# Editing a minibinder against a DUF4116 protein from Leucothrix pacifica

The most distinctive residue at this site is a tryptophan, set in a target loop with acidic side chains nearby. Farther along the surface come a run of serines and a helix bearing a phenylalanine. The target is a DUF4116 domain-containing protein from Leucothrix pacifica, and the sequence here may cover just one domain.

Target sequence: MAAVTTYGPSLEYADDSLKKDKDIVMTAVAQSGEALEYADLSLRGDLEVVLTAVDDSTSAFQYASESLRTDKESTLKVTKEEPLSMAFASDELKKDKNFVLEVLDQSWDSYGAFQHVDHSLKSDEEVVLKAIDSSSSAFKYADSSLSRP

Starting binder, 72 residues: MSKEEKEKRAIEIFKRFIEKQKRLLKEVKSPKSKERRLAFAKEQAEKYLEYFKKNGFKNPEVLTKEMRKLYQ

Predicted starting complex, target first:
């Protein structure tokens, strides 16, 4: 048996030409999303590659190119699949209220994504209400409002 | 608001949560993502059931019935 496995961690040691090969990189990130760190920059900016990596590893978005992490459309697609990827969105996107509302609206873990938005939005009532929509915190929030005269 | 009214609202909120999770689970194609989302929904539902019991509400079986819908 060849000891060689096309295995995500093995991408680190691959020749640079292989790190630019989309088929090889797609195989690596499907097996280990963290392998995205070792892909060529062009592929770390490739949305299909990044989505495949994020599907395996919730933190893989941190290795995506800066252009992807600043792009609204691309970041929406990534956070739809994995809301915790919001942690690695650009600071500009984290401050953008309309963008944040779109992320939270489509999110299966809206509170998880909300934890990574800019602090200025954490006091915004509209943002907070949308964030608790998919969380056990919704009951506690509603119960608190019922305690008011 | 009476304890009975608070319980009714808590049940309505839980039903809405389960329905949203069911809808979003239908959209996912990846087995890894589906497993992750289902685990999340179960964890949140269990926390909600715990909170429900802590408040002394009488009908926790309604919540367990709703939770089963995640597997249908």
């Amino acid at each position: 048996m060849a000891a060689v496995t096309t295995y995500g961690p093995s991408l680190e040691y691959a020749d640079d030409s292989l790190k630019k090969d989309k088929d090889i990189v797609m195989t690596a990130v499907a097996q280990s999303g963290e392998a995205l760190e070792y892909a060529d920059l062009s592929l770390r900016g490739d949305l299909e590659v990044v989505l495949t990596a994020v599907d395996d590893s919730t933190s893989a978005f941190q290795y995506a190119s800066e252009s992807l992490r600043t792009d609204k459309e691309s970041t929406l697609k990534v956070t739809k699949e994995e809301p915790l990827s919001m942690a690695f969105a650009s600071d500009e996107l984290k401050k953008d209220k309309n963008f944040v509302l779109e992320v939270l609206d489509q999110s299966w873990d809206s509170y998880g994504a909300f934890q990574h938005v800019d602090h200025s939005l954490k006091s915004d009532e509209e943002v907070v209400l949308k964030a608790i929509d998919s969380s056990s915190s919704a009951f506690k929030y509603a119960d608190s409002s019922l305690s008011r005269p | 608001m009476s304890k009975e009214e608070k319980e009714k609202r808590a049940i309505e909120i839980f039903k809405r949560f389960i329905e949203k999770q069911k809808r979003l689970l239908k959209e996912v194609k990846s087995p890894k993502s589906k497993e992750r989302r289902l685990a999340f929904a179960k964890e949140q539902a269990e926390k909600y059931l715990e909170y429900f019991k802590k408040n002394g509400f009488k009908n926790p079986e309604v919540l367990t019935k709703e939770m089963r819908k995640l597997y249908q």

All the structures and effects below are computed, from models evaluated where the two chains meet, and none is measured.

The binder meets the target mainly through its first two helices. Initially, its Gln21, Leu24, Arg36, Arg37 and Phe40 gather around target Trp108, while its Ala10, Ile13, Tyr48 and Tyr51 lie against target Phe139. Each mutant is made from the working design, meaning the best binder so far, and compared with it.

## Phe40Leu

Binder Phe40, in helix 2, rests against target Trp108 and Asp109. With leucine there, predicted binding is weaker, so the phenylalanine stays. Leu40 reaches the same residues, but hydrogen bonds disappear from binder Arg36 to the target's Asp55 backbone and from binder Gln44 to the target's Ser136 side chain. A broad aromatic ring probably seats this helix better than a smaller, branched side chain.

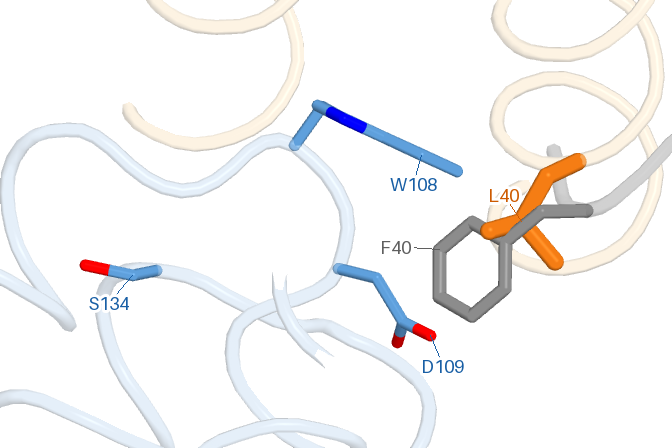
Phe40Leu beside target Trp108, Asp109 and Ser134, with the old side chain gray, the new one orange and target residues blue. Here and below, any dashes link polar atoms that lie close in one sampled model; the text goes by what most predictions agree on, which may be fewer bonds.

## Tyr51Phe

Farther along helix 2, binder Tyr51 leans on target Phe139. Removing its hydroxyl leaves predicted binding essentially unchanged, and the edit is not adopted. Phe51 keeps that contact and adds target Lys140, which suggests that the hydroxyl contributes little.

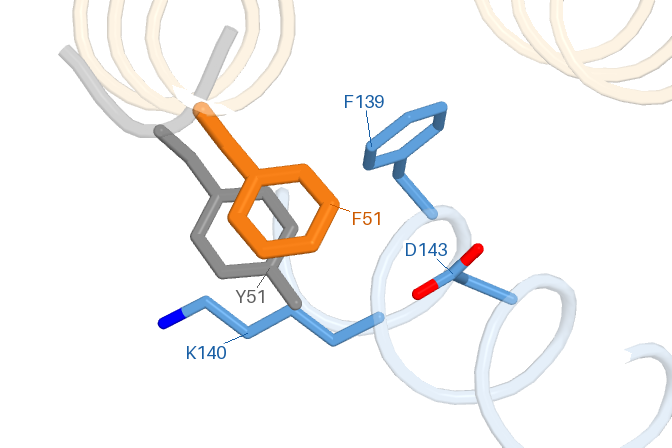
Tyr51Phe with target Phe139, Lys140 and Asp143.

## Arg9Tyr

Binder Arg9, in helix 1, lies against target Leu146. The tyrosine mutant scores level with the working design, which keeps its arginine. Tyr9 touches target Ala142 as well as Leu146, but the added nonpolar contact brings no evident benefit.

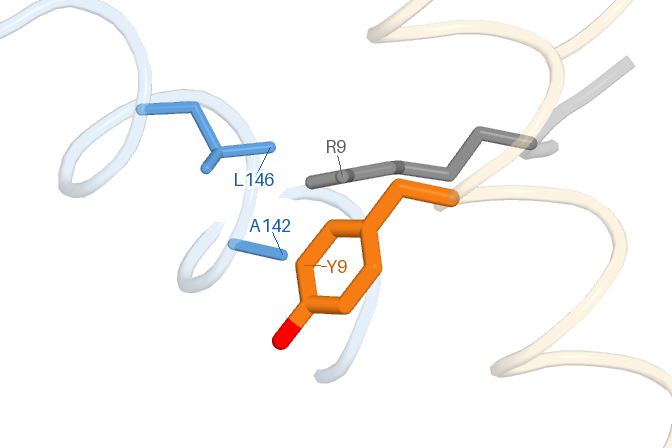
Arg9Tyr near target Ala142 and Leu146.

## Asn55Met

Binder Asn55, late in helix 2, only grazes target Asp143. Methionine is computed to be neutral and is left behind. It finds no lasting partner on the target, as might be expected at the rim of an interface. A salt bridge appears between binder Lys6 and target Asp143 without shifting the result.

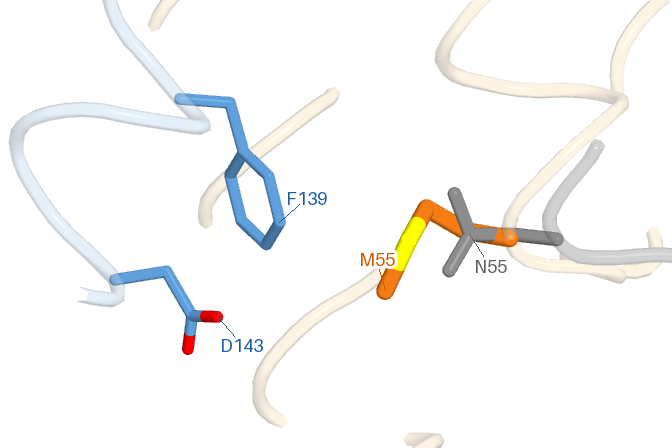
Asn55Met alongside target Phe139 and Asp143.

## Phe40Ala

This edit cuts binder Phe40, which lies over target Trp108 and Asp109, down to a methyl group. It is predicted to destabilize the complex and is dropped. The mutant cannot be placed reliably on the target, so its contacts are unknown. Taken with the leucine result, it suggests that the position needs the ring's large surface.

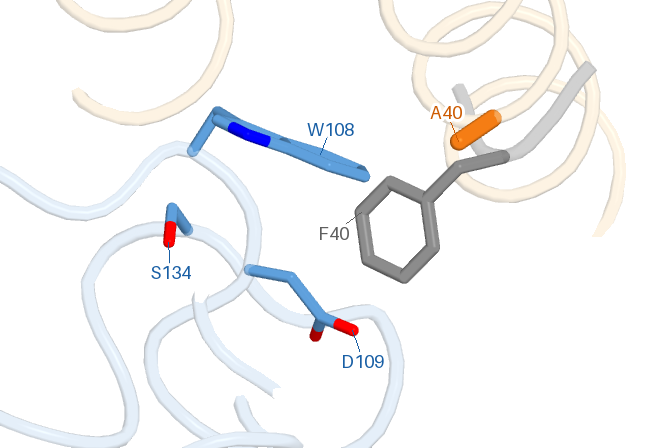
Phe40Ala with target Trp108, Asp109 and Ser134.

## Tyr51Leu

Here binder Tyr51, the neighbor of target Phe139, gives up its ring altogether. The mutant scores about the same as the working design, and tyrosine remains. Like phenylalanine, leucine contacts target Phe139 and Lys140. A moderately large hydrophobic side chain seems sufficient here, aromatic or otherwise.

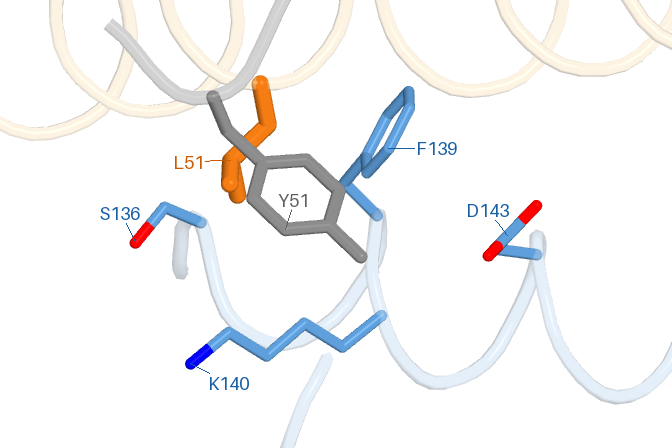
Tyr51Leu among target Ser136, Phe139, Lys140 and Asp143.

## Lys20Met/Gln21Asn/Asn55Phe

In helix 1, binder Lys20 brushes target Leu104, Asp105, Ser107, Asp133 and Ser134, and Gln21 hydrogen-bonds to the target's Trp108 backbone. Binder Asn55 sits at the fringe by target Asp143. Predicted binding is far weaker for this mutant, and it is discarded.

No trustworthy bound arrangement emerges. Methionine removes a positive charge near acidic residues, and asparagine may be too short for the glutamine's hydrogen bond, but the loss cannot be assigned to any one edit.

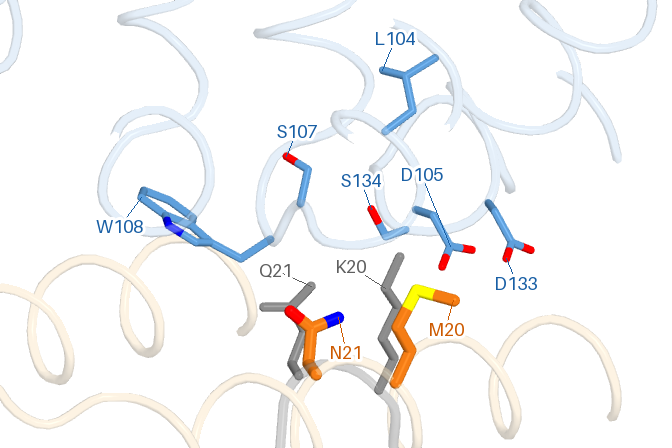
Lys20Met and Gln21Asn with target Leu104, Asp105, Ser107, Trp108, Asp133 and Ser134.

## Lys6Arg/Gln21Leu/Tyr48Ile

Binder Lys6 makes glancing contact with target Leu146, Gln21 bonds to the target's Trp108 backbone, and Tyr48 rests on target Phe139. The combination is computed to be unfavorable and is not kept.

Arg6 forms a salt bridge with target Asp143, and Ile48 touches target Ser136 and Phe139. Leu21, however, loses hold of the target, and the salt bridge from binder Arg16 to target Asp133 goes too. The missing hydrogen bond at position 21 is a plausible cause, though this mutant does not isolate it.

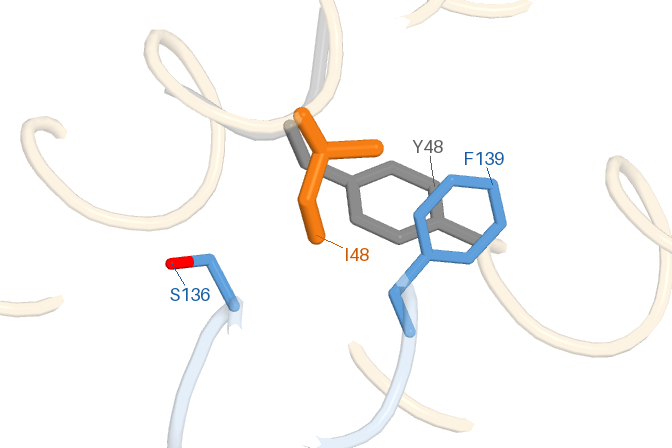
Tyr48Ile next to target Ser136 and Phe139.

## Arg9Gln/Ser30Glu/Asn55Leu

Binder Arg9 touches target Leu146, and binder Asn55 skims target Asp143. Binder Ser30, in the loop between helices 1 and 2, hydrogen-bonds to target Asp55. This mutant scores below the working design, which stands.

Gln9 retains the Leu146 contact and Leu55 reaches target Phe139, while Glu30 has no consistent partner. Replacing a hydrogen-bond donor with a negative charge near an aspartate could explain the loss, but the other edits may share in it.

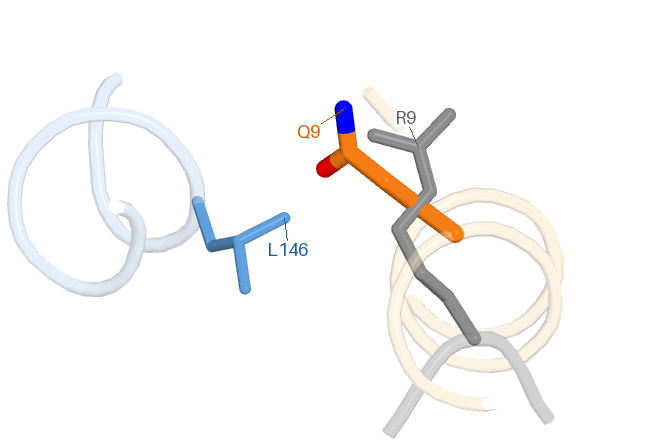
Arg9Gln beside target Leu146.

## Arg9Leu

Binder Arg9, which lies along target Leu146, now becomes leucine. Predicted binding holds about steady, so arginine is retained. Leu9 gives up that contact and only brushes target Ala142. Since arginine, tyrosine and leucine fare alike, this position probably carries little of the interface.

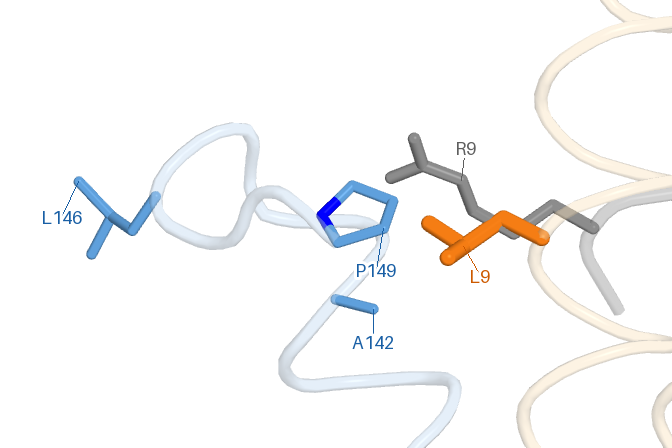
Arg9Leu with target Ala142, Leu146 and Pro149.

## Gln21Ile

This time binder Gln21, with its hydrogen bond to the target's Trp108 backbone, is changed alone. Isoleucine is predicted to destabilize the complex and is set aside. It lies against Trp108, but its side chain cannot hydrogen-bond. The position appears to need a polar group with enough reach, which also fits the mutants that included asparagine or leucine here.

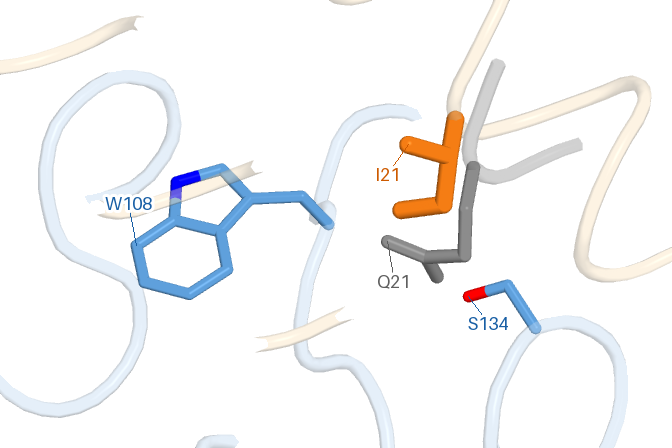
Gln21Ile near target Trp108 and Ser134.

## Arg37Gln

Binder Arg37, in helix 2, forms a salt bridge with target Glu81 and lies against target Trp108. With glutamine, predicted binding is stronger, and this mutant becomes the working design.

Gln37 keeps the tryptophan contact but loses the salt bridge, and the one from binder Arg16 to target Asp133 also disappears. The contacts do not explain the gain. Exposed salt bridges often contribute little, because pairing the charges costs them favorable contact with water.

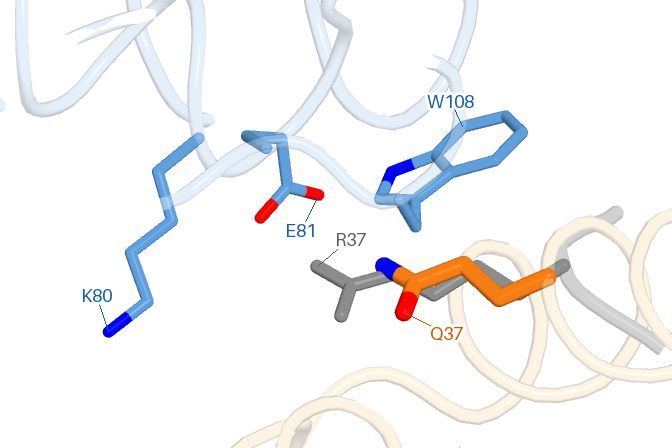
Arg37Gln with target Lys80, Glu81 and Trp108.

## Ile13Tyr/Ser33Arg/Tyr48Ala

In the Gln37 design, binder Ile13 lightly touches target Ala138 and Ala142, Ser33 just reaches target Asp55 and Glu81, and Tyr48 covers target Ser136 and Phe139. Together these edits are computed to be favorable, and all are carried forward.

The binder shifts on the target. Tyr13 settles against target Ala138, Phe139 and Ala142, and Ala48 still touches Phe139. Arg33 forms a salt bridge with target Glu81, hydrogen-bonds to the target's Lys80 backbone and lies against Trp108. Binder Arg16 also regains its salt bridge.

Shrinking position 48 may make room for the ring at 13, while Arg33 picks up the acidic partner that Arg37 once held. Neither idea is tested separately, so the credit belongs to the set.

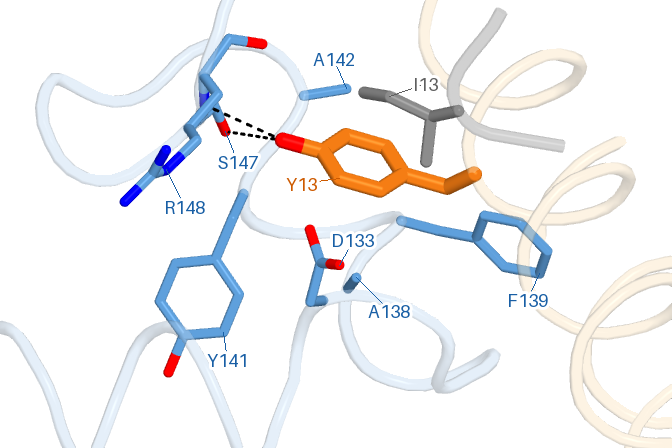
Ile13Tyr amid target Asp133, Ala138, Phe139, Tyr141, Ala142, Ser147 and Arg148.

## Ala10Phe

Binder Ala10, a helical turn from Tyr13, now makes only faint contact with target Phe139 and Ala142. The phenylalanine mutant scores below the working design and is not adopted. Phe10 does reach Phe139, but binder Tyr13 loses target Ala138, and binder Lys20 loses a hydrogen bond to the target's Asp105 backbone. Another ring here may crowd the patch and nudge helix 1 out of place.

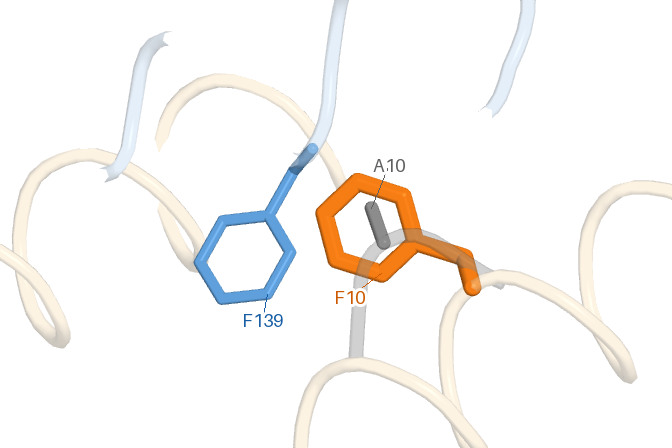
Ala10Phe against target Phe139.

## Lys22Arg

Binder Lys22, in helix 1, has no regular contact with the target. Arginine preserves the charge, yet predicted binding is weaker, so lysine stays. Arg22 does not engage the target either. Elsewhere, binder Lys32 loses contacts with target Ala30 and Asp55, while binder Gln37 gains a hydrogen bond to target Trp108. These indirect changes offer no clear explanation.

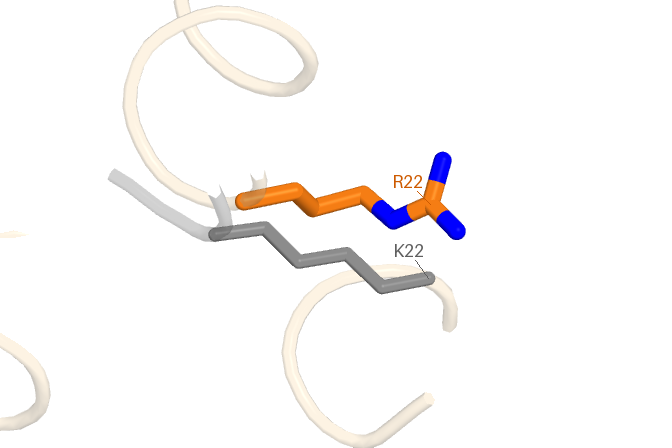
Lys22Arg, with no target residue close enough to be drawn.

## Glu43Lys

Binder Glu43, in helix 2, also lacks a persistent target partner. Reversing its charge is computed to be unfavorable, and glutamate is kept. Lys43 stays clear of the target, but binder Arg33 loses its contacts with target Lys80 and Trp108 while gaining a salt bridge to target Asp55. That rearrangement may matter, although its link to the edit is unclear.

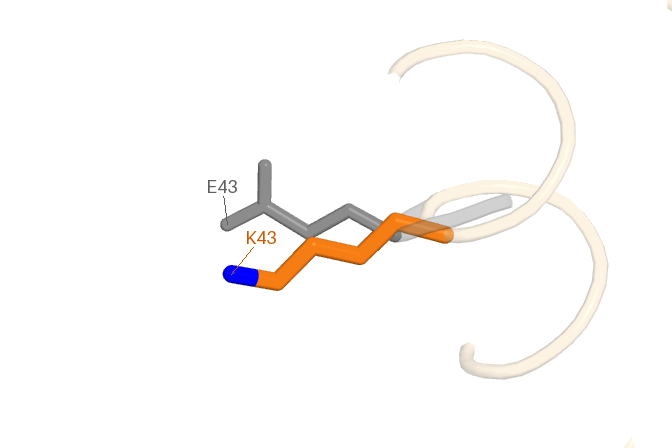
Glu43Lys, which has no target residue near enough to show.

## Ala10Phe/Gln44Glu/Asn55Met

Binder Ala10 grazes target Phe139 and Ala142, Gln44 touches and hydrogen-bonds to target Ser136, and Asn55 is now away from the target. The mutant is predicted to destabilize the complex, leaving the working design as it is.

Glu44 hydrogen-bonds to the side chain and backbone of Ser136, and Met55 skims target Asp143. Phe10 again meets Phe139 while binder Tyr13 loses target Ala138, and a salt bridge from binder Lys6 to Asp143 is lost. Ala10Phe scores below the working design on its own, so this result says little about glutamate.

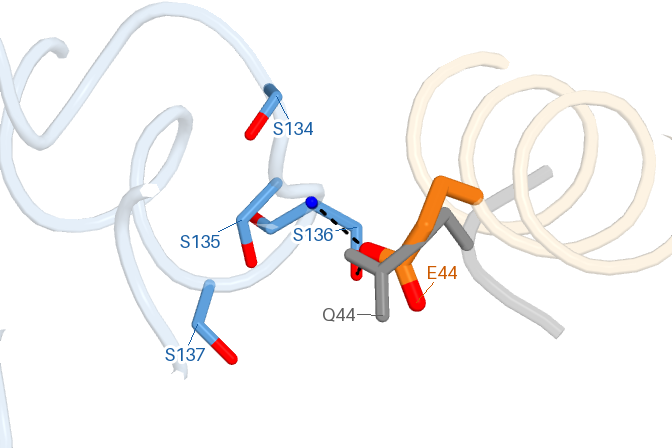
Gln44Glu by target Ser134, Ser135, Ser136 and Ser137.

## Gln44Thr

Binder Gln44, hydrogen-bonded to target Ser136, is replaced by the shorter, branched threonine. Predicted binding is stronger, and the mutant becomes the working design.

Thr44 gives up that hydrogen bond and fits against target Ser136 and Phe139. Binder Tyr13 gains hydrogen bonds to the backbone of target Ile132 and Ser135, and binder Lys20 gains one to target Ser134, although Arg16 loses its salt bridge again. The compact side chain may let both helices settle better around the serine loop.

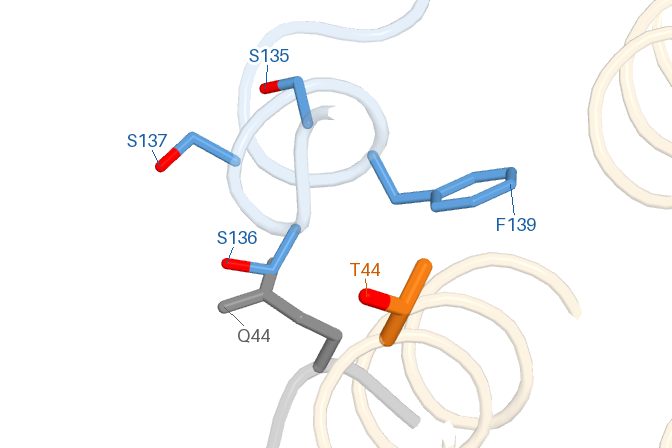
Gln44Thr with target Ser135, Ser136, Ser137 and Phe139.

## What this target wants from a binder

The best design overall is Ile13Tyr/Ser33Arg/Arg37Gln/Gln44Thr/Tyr48Ala. Its predicted binding is far stronger than the starting binder's, and its interface is modelled with confidence.

Final binder: MSKEEKEKRAIEYFKRFIEKQKRLLKEVKSPKRKERQLAFAKETAEKALEYFKKNGFKNPEVLTKEMRKLYQ

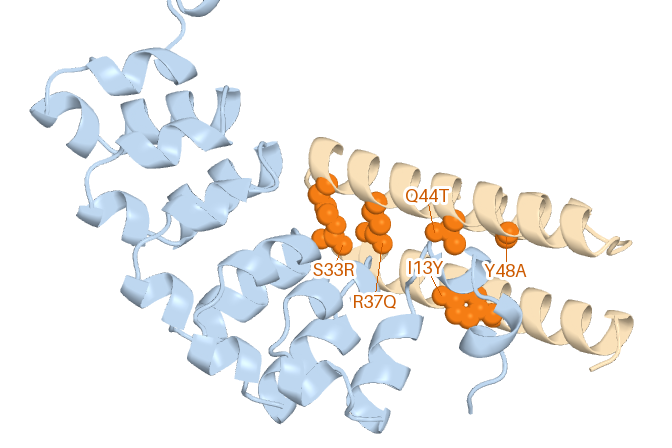
The whole final complex, with the target pale blue, the binder pale orange and side chains that differ from the start as orange spheres.

Around target Trp108, the predictions favor a large aromatic at binder position 40, glutamine at 21 to reach the backbone, and glutamine over arginine at 37. Binder Lys32, Arg33 and Arg36 supply positive charge to target Asp56, Glu81 and Glu82, respectively. Binder Ser30 and Lys20 add hydrogen bonds, though none of these five is tested alone.

Around target Phe139 and the serine loop, the predictions favor a compact threonine at binder position 44, and tyrosine at 13 with alanine at 48, a pairing supported only together with Arg33. Position 51 accepts tyrosine, phenylalanine or leucine, and positions 9 and 55 tolerate the single edits tried.

The predictions argue against shrinking binder Phe40, making position 21 hydrophobic or putting a bulky ring at 10. They also favor leaving binder Lys22 and Glu43 alone, for reasons that remain unclear. Extra hydrogen bonds and salt bridges do not by themselves signal stronger predicted binding here, so each is best judged alongside the fit of its neighbors.